# A Nanobody Against a RusA Family Endonuclease

A glutamate on an exposed strand, with hydrophobic neighbours and a helix nearby, marked the binding site on this target, a RusA family crossover junction endodeoxyribonuclease from Roseobacteraceae. Every structure and outcome here reflects a prediction model's view of the interface, not a laboratory measurement.

Target sequence: MNDDVFHEVTLPLEFMVSGTPVSLQGSPKSKSAWKQEVRKAVHATVPEGAWLFEHKISVTIYDFPADTPAGDVDNIVKVILDAMNGTVYADDNQVARVAVQRFLPEEVANFTDPPNVVAKAMAIGDPPFVFIRVSDDPIGEAQ

Starting nanobody: EVQLVESGGGLVQAGGSLRLSCVASGIILSNVLIAWYRQPPGNERDWVATILGDIIGYADSVKGRFTVSRDNAKNTLYLQMNSLEPEDTATYYCWDSSSDIWGQGTLVTVSS

The predicted pose of the binder on its target:
């Protein structure tokens, strides 16, 4: 292993953050704590001092809560994006696409043919957690 | 272009060991969720193990016998297989979640 080599932030980047994502309407303390968890997960893969990706990006968020009810799924997006600003990318306006999906425990238990990445995140993750993918997909790759 | 190339398969007697390799290009293995699968003759692909960063999970059938590791400098994923049984006979594949690309596979045959 060569831990001394400076590493550019290279996409695609995928990582898992343990815990319940904090809503935009959460307290400042809870948002700050959650952002710290997101940043810790990033730095487990991307060394401090790596160059930030400066082109357009797409962010996919899969949310796996431990139980129901959970807050509205769209309310978790902004806090996660803010945590990655300055660690993965330099400016929020680089985010051209966001996809977010919540997988409730009872839905996961009844999945008969989930997408493979969802199935493997479930296989190694321990709810609650989120799985995050950052990619340099062009704007025209709407799926 | 993402490419994954498995190697290290072969014929081994029950109780033996093998180490498989998956060499990647076009992606950084430490950045993405990567998995080992296997396909027994005439059957579907079965999940074996997954690694994402420091998080590793194993199928129940291989826990305690198989170990995943990664050499970041070589961009290579390993599967150490110990205490092999005839039921471990399969073609072994690595799979990259970010590209949905599979390697071409490496055949492991465990004889009794």
């Amino acid at each position: 292993m060569n831990d001394d080599v400076f590493h550019e932030v290279t996409l695609p980047l995928e990582f898992m953050v343990s815990g319940t994502p904090v809503s935009l309407q959460g307290s400042p303390k809870s948002k700050s704590a959650w952002k710290q968890e997101v940043r810790k997960a990033v730095h487990a893969t991307v060394p401090e001092g790596a160059w930030l990706f400066e082109h357009k990006i797409s962010v996919t968020i899969y949310d796996f809560p431990a139980d129901t009810p959970a807050g509205d799924v769209d309310n978790i997006v902004k806090v996660i994006l803010d945590a990655m600003n300055g660690t993965v990318y330099a400016d929020d306006n680089q985010v051209a696409r966001v996809a977010v999906q919540r997988f409730l425990p009872e839905e996961v238990a009844n999945f008969t043919d989930p997408p493979n990445v969802v199935a493997k995140a479930m296989a190694i993750g321990d709810p609650p957690f989120v799985f995050i993918r950052v990619s340099d997909d062009p704007i025209g790759e709407a799926q | 272009e993402v490419q994954l190339v498995e190697s290290g398969g072969g014929l081994v007697q029950a109780g033996g060991s093998l180490r498989l390799s998956c060499v990647a290009s076009g992606i950084i293995l430490s950045n993405v969720l990567i998995a080992w699968y296997r396909q027994p003759p005439g059957n579907e692909r079965d999940w074996v193990a997954t690694i994402l960063g420091d998080i590793i999970g194993y199928a129940d059938s291989v826990k305690g016998r198989f170990t995943v590791s990664r050499d970041n400098a070589k961009n290579t994923l390993y599967l150490q297989m110990n205490s092999l049984e005839p039921e471990d006979t399969a073609t072994y594949y690595c799979w990259d979640s970010s590209s949905d690309i599979w390697g071409q596979g490496t055949l492991v045959t465990v004889s009794s």

Numbering runs sequentially along each chain, rather than by an antibody scheme. Each trial mutated the incumbent, the best design so far.

## The E14 strand and the neighbouring helix

Trial 1 made S30→R and L33→F in CDR1. S30 had grazed target T45, while L33 bonded through its backbone to target E14 and rested against K120 and F131. With these mutations, predicted binding declined sharply. No reliable pose emerged, and either larger side chain might have been responsible.

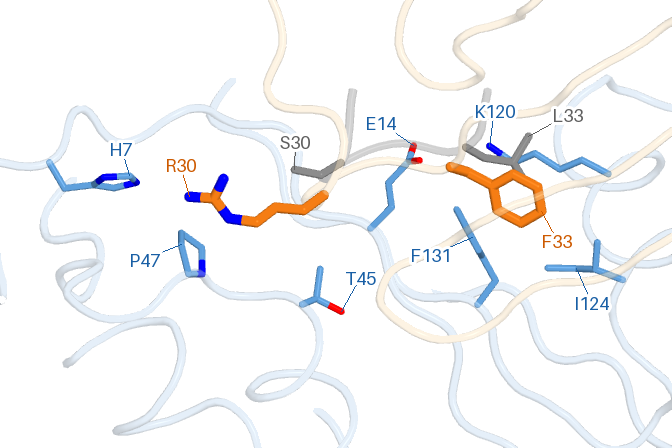
L33→F and S30→R near target E14, T45 and K120, with old side chains gray, new ones orange and target residues blue. Only one of the repeated predictions is pictured each time, with dashes for its possible hydrogen bonds; the text counts only contacts that most of the models share.

Trial 2 made S97→H and S98→W in CDR3. S97 had hydrogen-bonded to target E14 and R133 and touched V117; S98 lay against P12. So edited, the binder was expected to bind far less strongly. It could not be placed with confidence, perhaps because the loop lacked room for the rings.

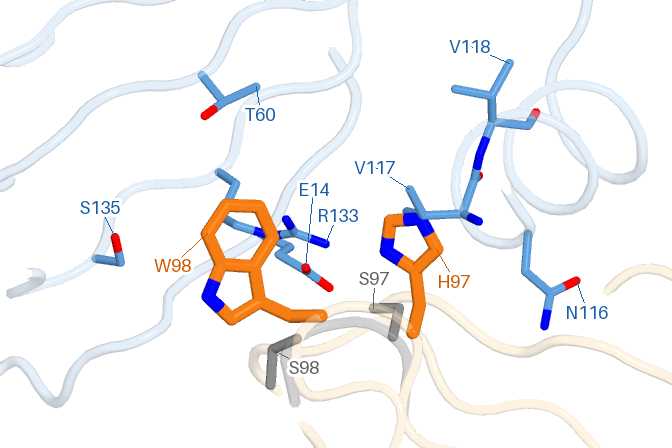
S97→H and S98→W, laid onto the earlier pose, near target E14, V117 and R133.

Trial 3 made I55→L, at a CDR2 residue lying against target M16 and I124. The effect on the modelled hold was a loosening. Leucine kept both partners, while binder S97 lost touch with V117; the contacts offered no clear explanation.

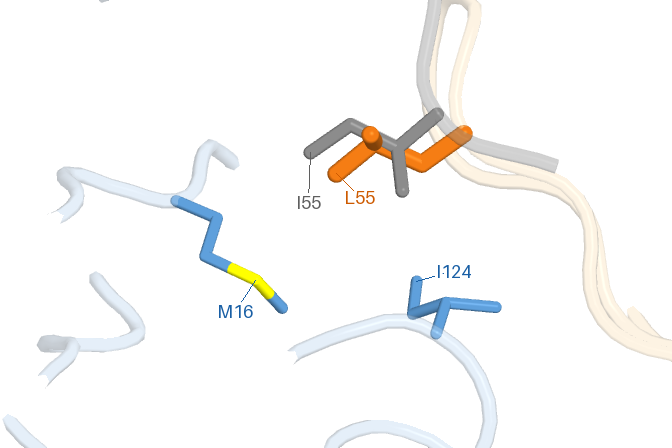
I55→L beside target M16 and I124.

Trial 4 combined N31→Y with S97→V. In CDR1, N31 had bonded to the backbones of target T10 and E14 and touched L13 and T45; S97 bonded to E14 and R133. When the pair was introduced, predicted binding fell steeply. No dependable pose remained, possibly because both original side chains had supplied hydrogen bonds.

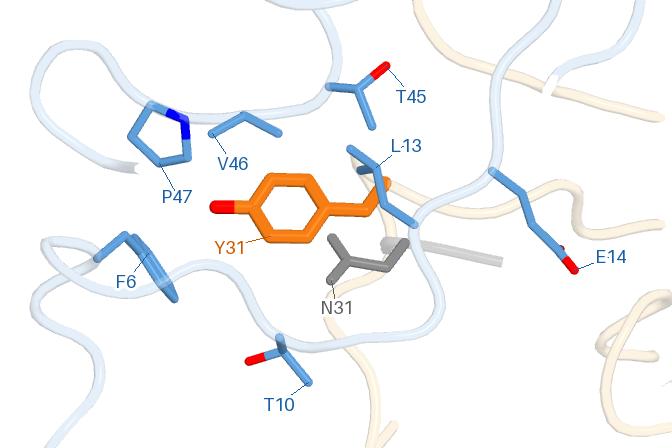
N31→Y near target T10, L13, E14 and T45.

## CDR3 beside N116

Trial 5 made W95→Y, replacing a tryptophan that leaned on N116 and V117 of the target helix. Edited this way, the binder was predicted to bind much less strongly. Without a trustworthy pose, the cause stayed unclear.

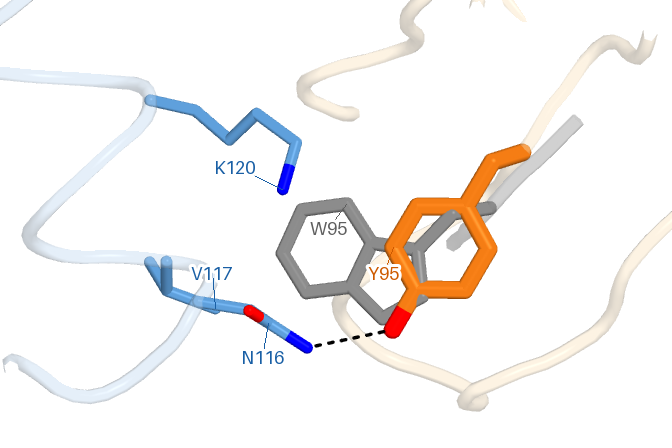
W95→Y beside target N116, V117 and K120.

Trial 6 made W95→E, replacing the same ring against N116 and V117. The computed hold became tighter, and this design became the incumbent. E95 hydrogen-bonded to N116. Binder Y37 gained a bond to K120 and the S97 backbone one to N116, while S98 took over from S97 in bonding to E14. A carboxylate probably suited this polar stretch, near the positive K120, better than either aromatic ring.

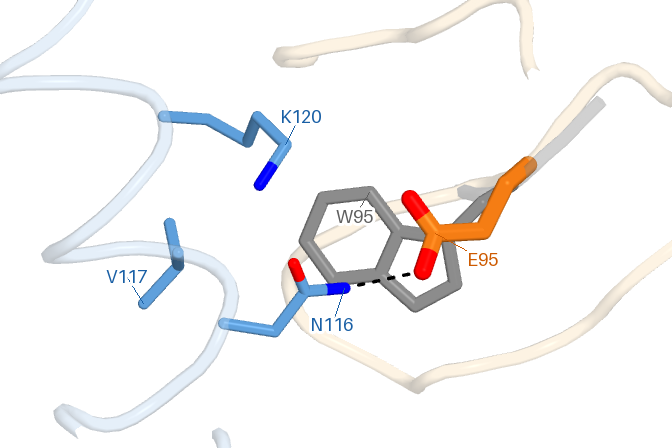
W95→E beside target N116, V117 and K120.

## The T10 loop and the patch around I124

Trial 7 paired N31→H with I55→F. N31 had bonded to the target's T10 and E14 backbones and touched L13; I55 rested on M16 and I124. With both introduced, predicted binding improved, and both were carried forward. H31 preserved the bonds and added packing against T10 and T45, while F55 kept the same hydrophobic partners. Either ring might have filled its space better, but their contributions could not be separated.

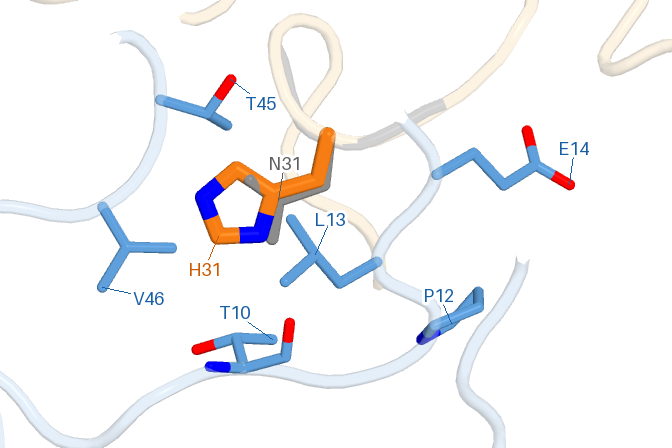
N31→H among target T10, L13, E14 and T45.

Trial 8 made T50→A and I56→T in CDR2. T50 had pressed against target K120 and I124, and I56 only brushed I124. The edited binder was expected to bind more strongly and became the incumbent. Both new residues made only glancing contact, but binder L33 now reached A121 and I124, and Y37 bonded to N116. Trimming the pair may have let the helix settle closer.

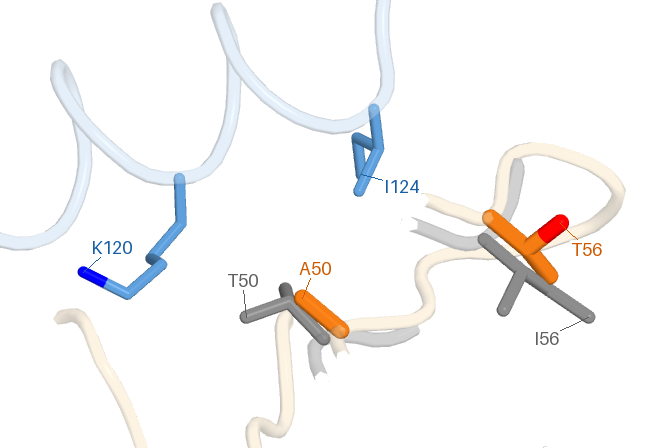
T50→A and I56→T near target K120 and I124.

Trial 9 made L52→K and F55→Y. In CDR2, L52 had nestled among target E14, F15, M16 and F131, with F55 against M16 and I124. The modelled hold was far looser, and no convincing pose was found. Adding a charge and a hydroxyl to a largely hydrophobic patch was plausibly costly.

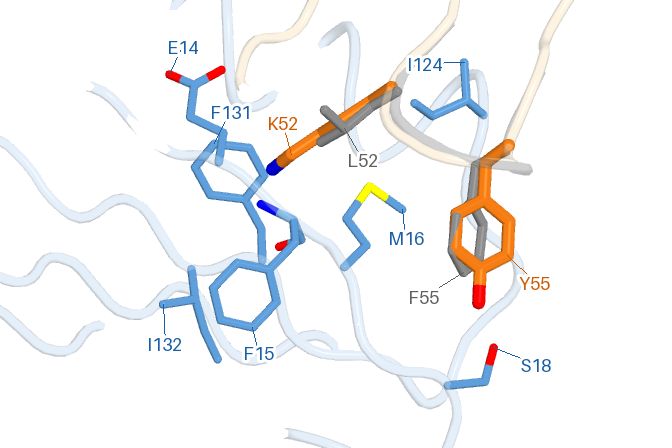
L52→K and F55→Y, laid onto the earlier pose, near target F15, M16, I124 and F131.

Trial 10 made E95→K and S99→A in CDR3. E95 had bonded to target N116, whereas S99 had no lasting contact. On their introduction, predicted binding dropped greatly. The pose shifted, neither new residue engaged the target, and binder Y37 and D100 lost their bonds to K120 and N116. Charge reversal near K120 was the likelier cause, though it was not tested alone.

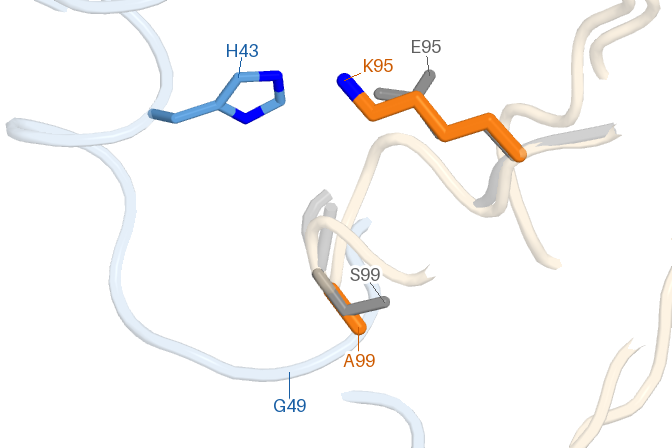
E95→K and S99→A, with the old binder laid onto the new pose, and target H43 and G49.

Trial 11 combined I27→Y in CDR1 with F55→W. I27 had skimmed target P12, and F55 lay on M16 and I124. This variant was predicted to bind less strongly. Y27 made no persistent contact, while W55 spread onto S18 and G125. The wider footprint brought no net benefit, and the contacts did not show which mutation was costly.

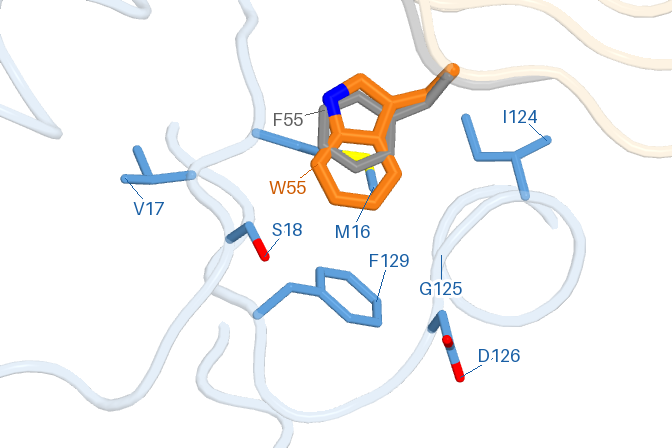
F55→W near target M16, S18, I124 and G125.

## The loops flanking E14

Trial 12 made H31→R and S98→R, replacing residues whose side chains bonded to the target's T10 backbone and E14, respectively. The computed hold became much looser. Both bonds vanished, and R98 lay against P12 and the like-charged R133. Lost bonds and repulsion probably outweighed a new salt bridge between binder E95 and K120.

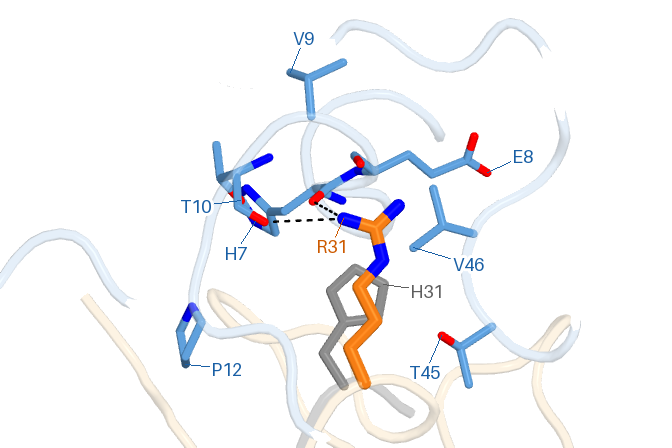
H31→R near target T10, P12 and T45.

Trial 13 made H31→T alone, removing the ring that bonded to the target's T10 backbone and touched T10, L13 and T45. Predicted binding declined. Threonine kept L13, T45 and the backbone pairing with E14, but lost T10. It was probably too short to make the bond that asparagine and histidine both supplied.

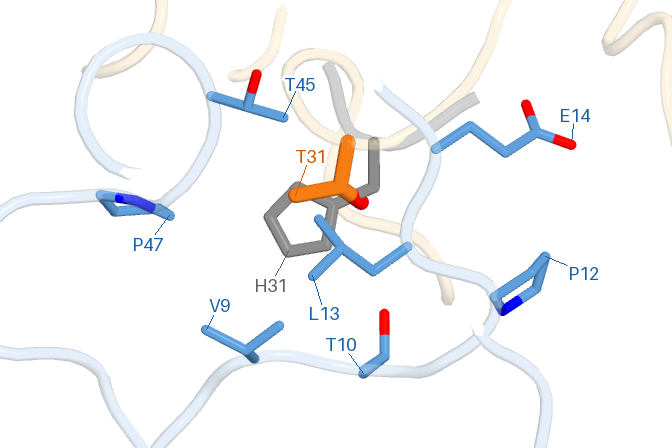
H31→T near target T10, L13, E14 and T45.

Trial 14 made L33→W and L52→R. L33 had fitted against target K120, A121 and I124, and L52 against E14, F15, M16 and F131. With these replacements, the binder was expected to bind far less strongly. No credible pose was obtained; crowding at the helix or a buried charge could each have contributed.

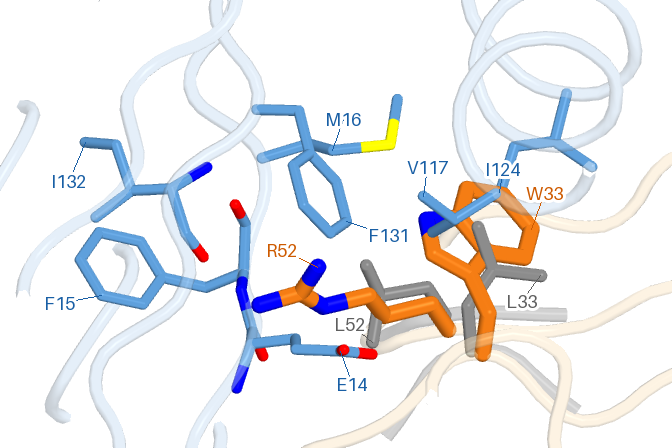
L33→W and L52→R, laid onto the earlier pose, near target E14, M16, I124 and F131.

Trial 15 paired G57→R in CDR2 with S98→D. G57 had lightly touched target A123 and I124, and S98 bonded to E14. The modelled hold weakened drastically, leaving the pose uncertain. Aspartate might have repelled E14, or arginine might have crowded the helix.

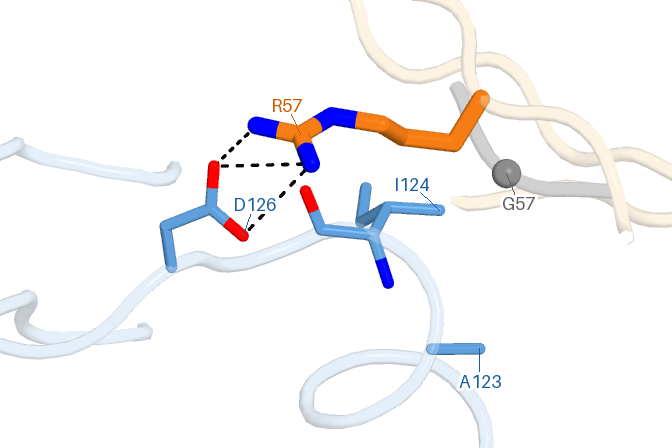
G57→R near target A123, I124 and D126.

Trial 16 made L33→Y and S97→F. L33 had rested on target K120, A121 and I124; S97 touched V117 and K120 and bonded through its backbone to N116. When both rings were introduced, predicted binding fell markedly. Y33 bonded to the K120 backbone but lost A121, F97 lost V117, and neither F97 nor binder Y37 bonded to N116. The added bulk probably disturbed the fit along the helix.

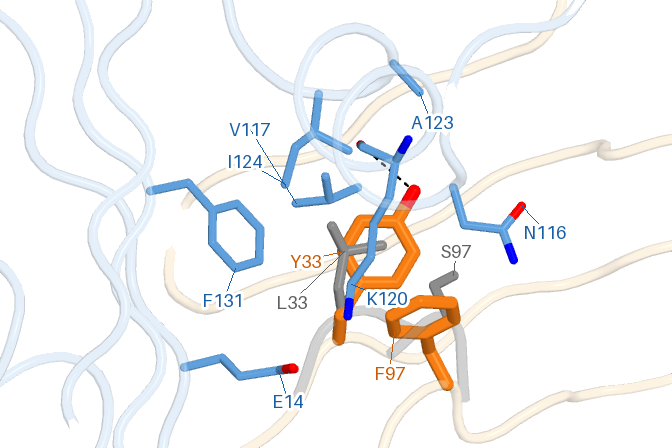
L33→Y and S97→F near target E14, N116, V117, K120 and I124.

Trial 17 made T56→N, at a residue that only grazed target I124. The edited binder was predicted to bind about as strongly, and the incumbent stayed. Asparagine was equally peripheral, which likely explained the tolerance.

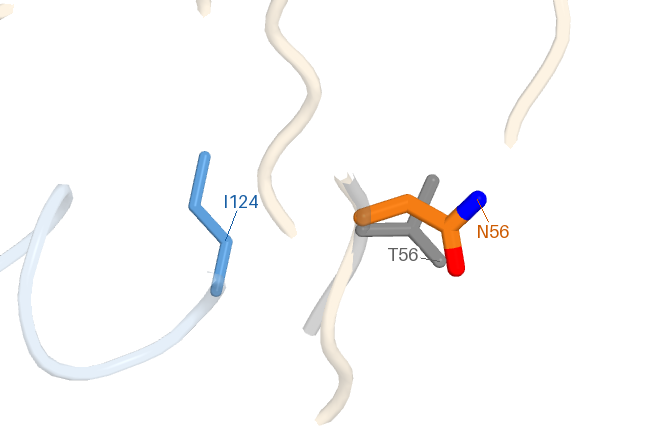
T56→N near target I124.

Trial 18 made S97→H alone, replacing the serine beside target N116, V117 and K120. The computed hold was far looser. H97 bonded to E14 and kept V117, but lost the backbone bond to N116, while binder S98 lost its bond to E14. The ring apparently displaced a useful arrangement, consistent with the poor predictions for every variant that enlarged S97.

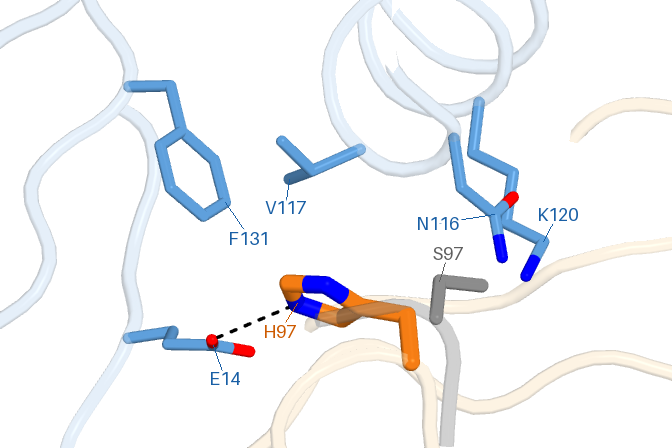
S97→H near target E14, N116, V117 and K120.

## The site as a whole

The best design came from trial 8 and carried N31→H, T50→A, I55→F, I56→T and W95→E. It had a confidently modelled interface and far better predicted binding than the start.

Final nanobody: EVQLVESGGGLVQAGGSLRLSCVASGIILSHVLIAWYRQPPGNERDWVAAILGDFTGYADSVKGRFTVSRDNAKNTLYLQMNSLEPEDTATYYCEDSSSDIWGQGTLVTVSS

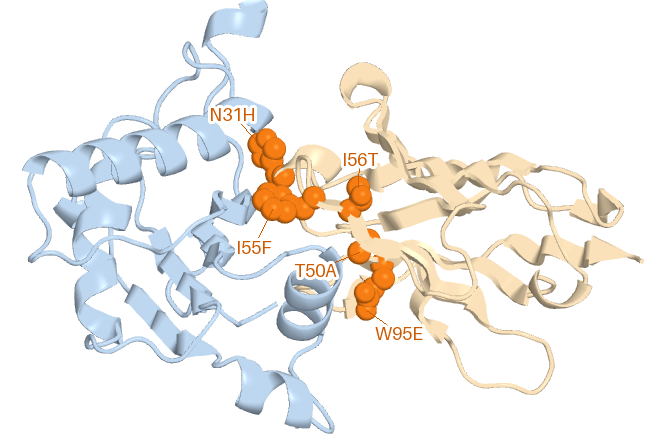
The final complex, with the target pale blue, the binder pale orange and side chains that differ from the start as orange spheres.

The predictions favoured a binder that paired with target E14 through the backbone at positions 31 and 33, with histidine or asparagine at 31 reaching the T10 backbone. They favoured leucines at 33 and 52 and phenylalanine at 55 across the hydrophobic surface of M16, A121, I124 and F131, with alanine at 50 and a small polar residue at 56, although this evidence came mostly from paired mutations.

Near target N116 and K120, they favoured glutamate at 95, supported by hydrogen bonds from binder Y37 and D100, and serines at 97 and 98 bonding to N116 and E14. The variants predicted to fare worst suggested avoiding rings at 33, anything larger than serine at 97, positive charge at 52 or 95, and either charge at 98.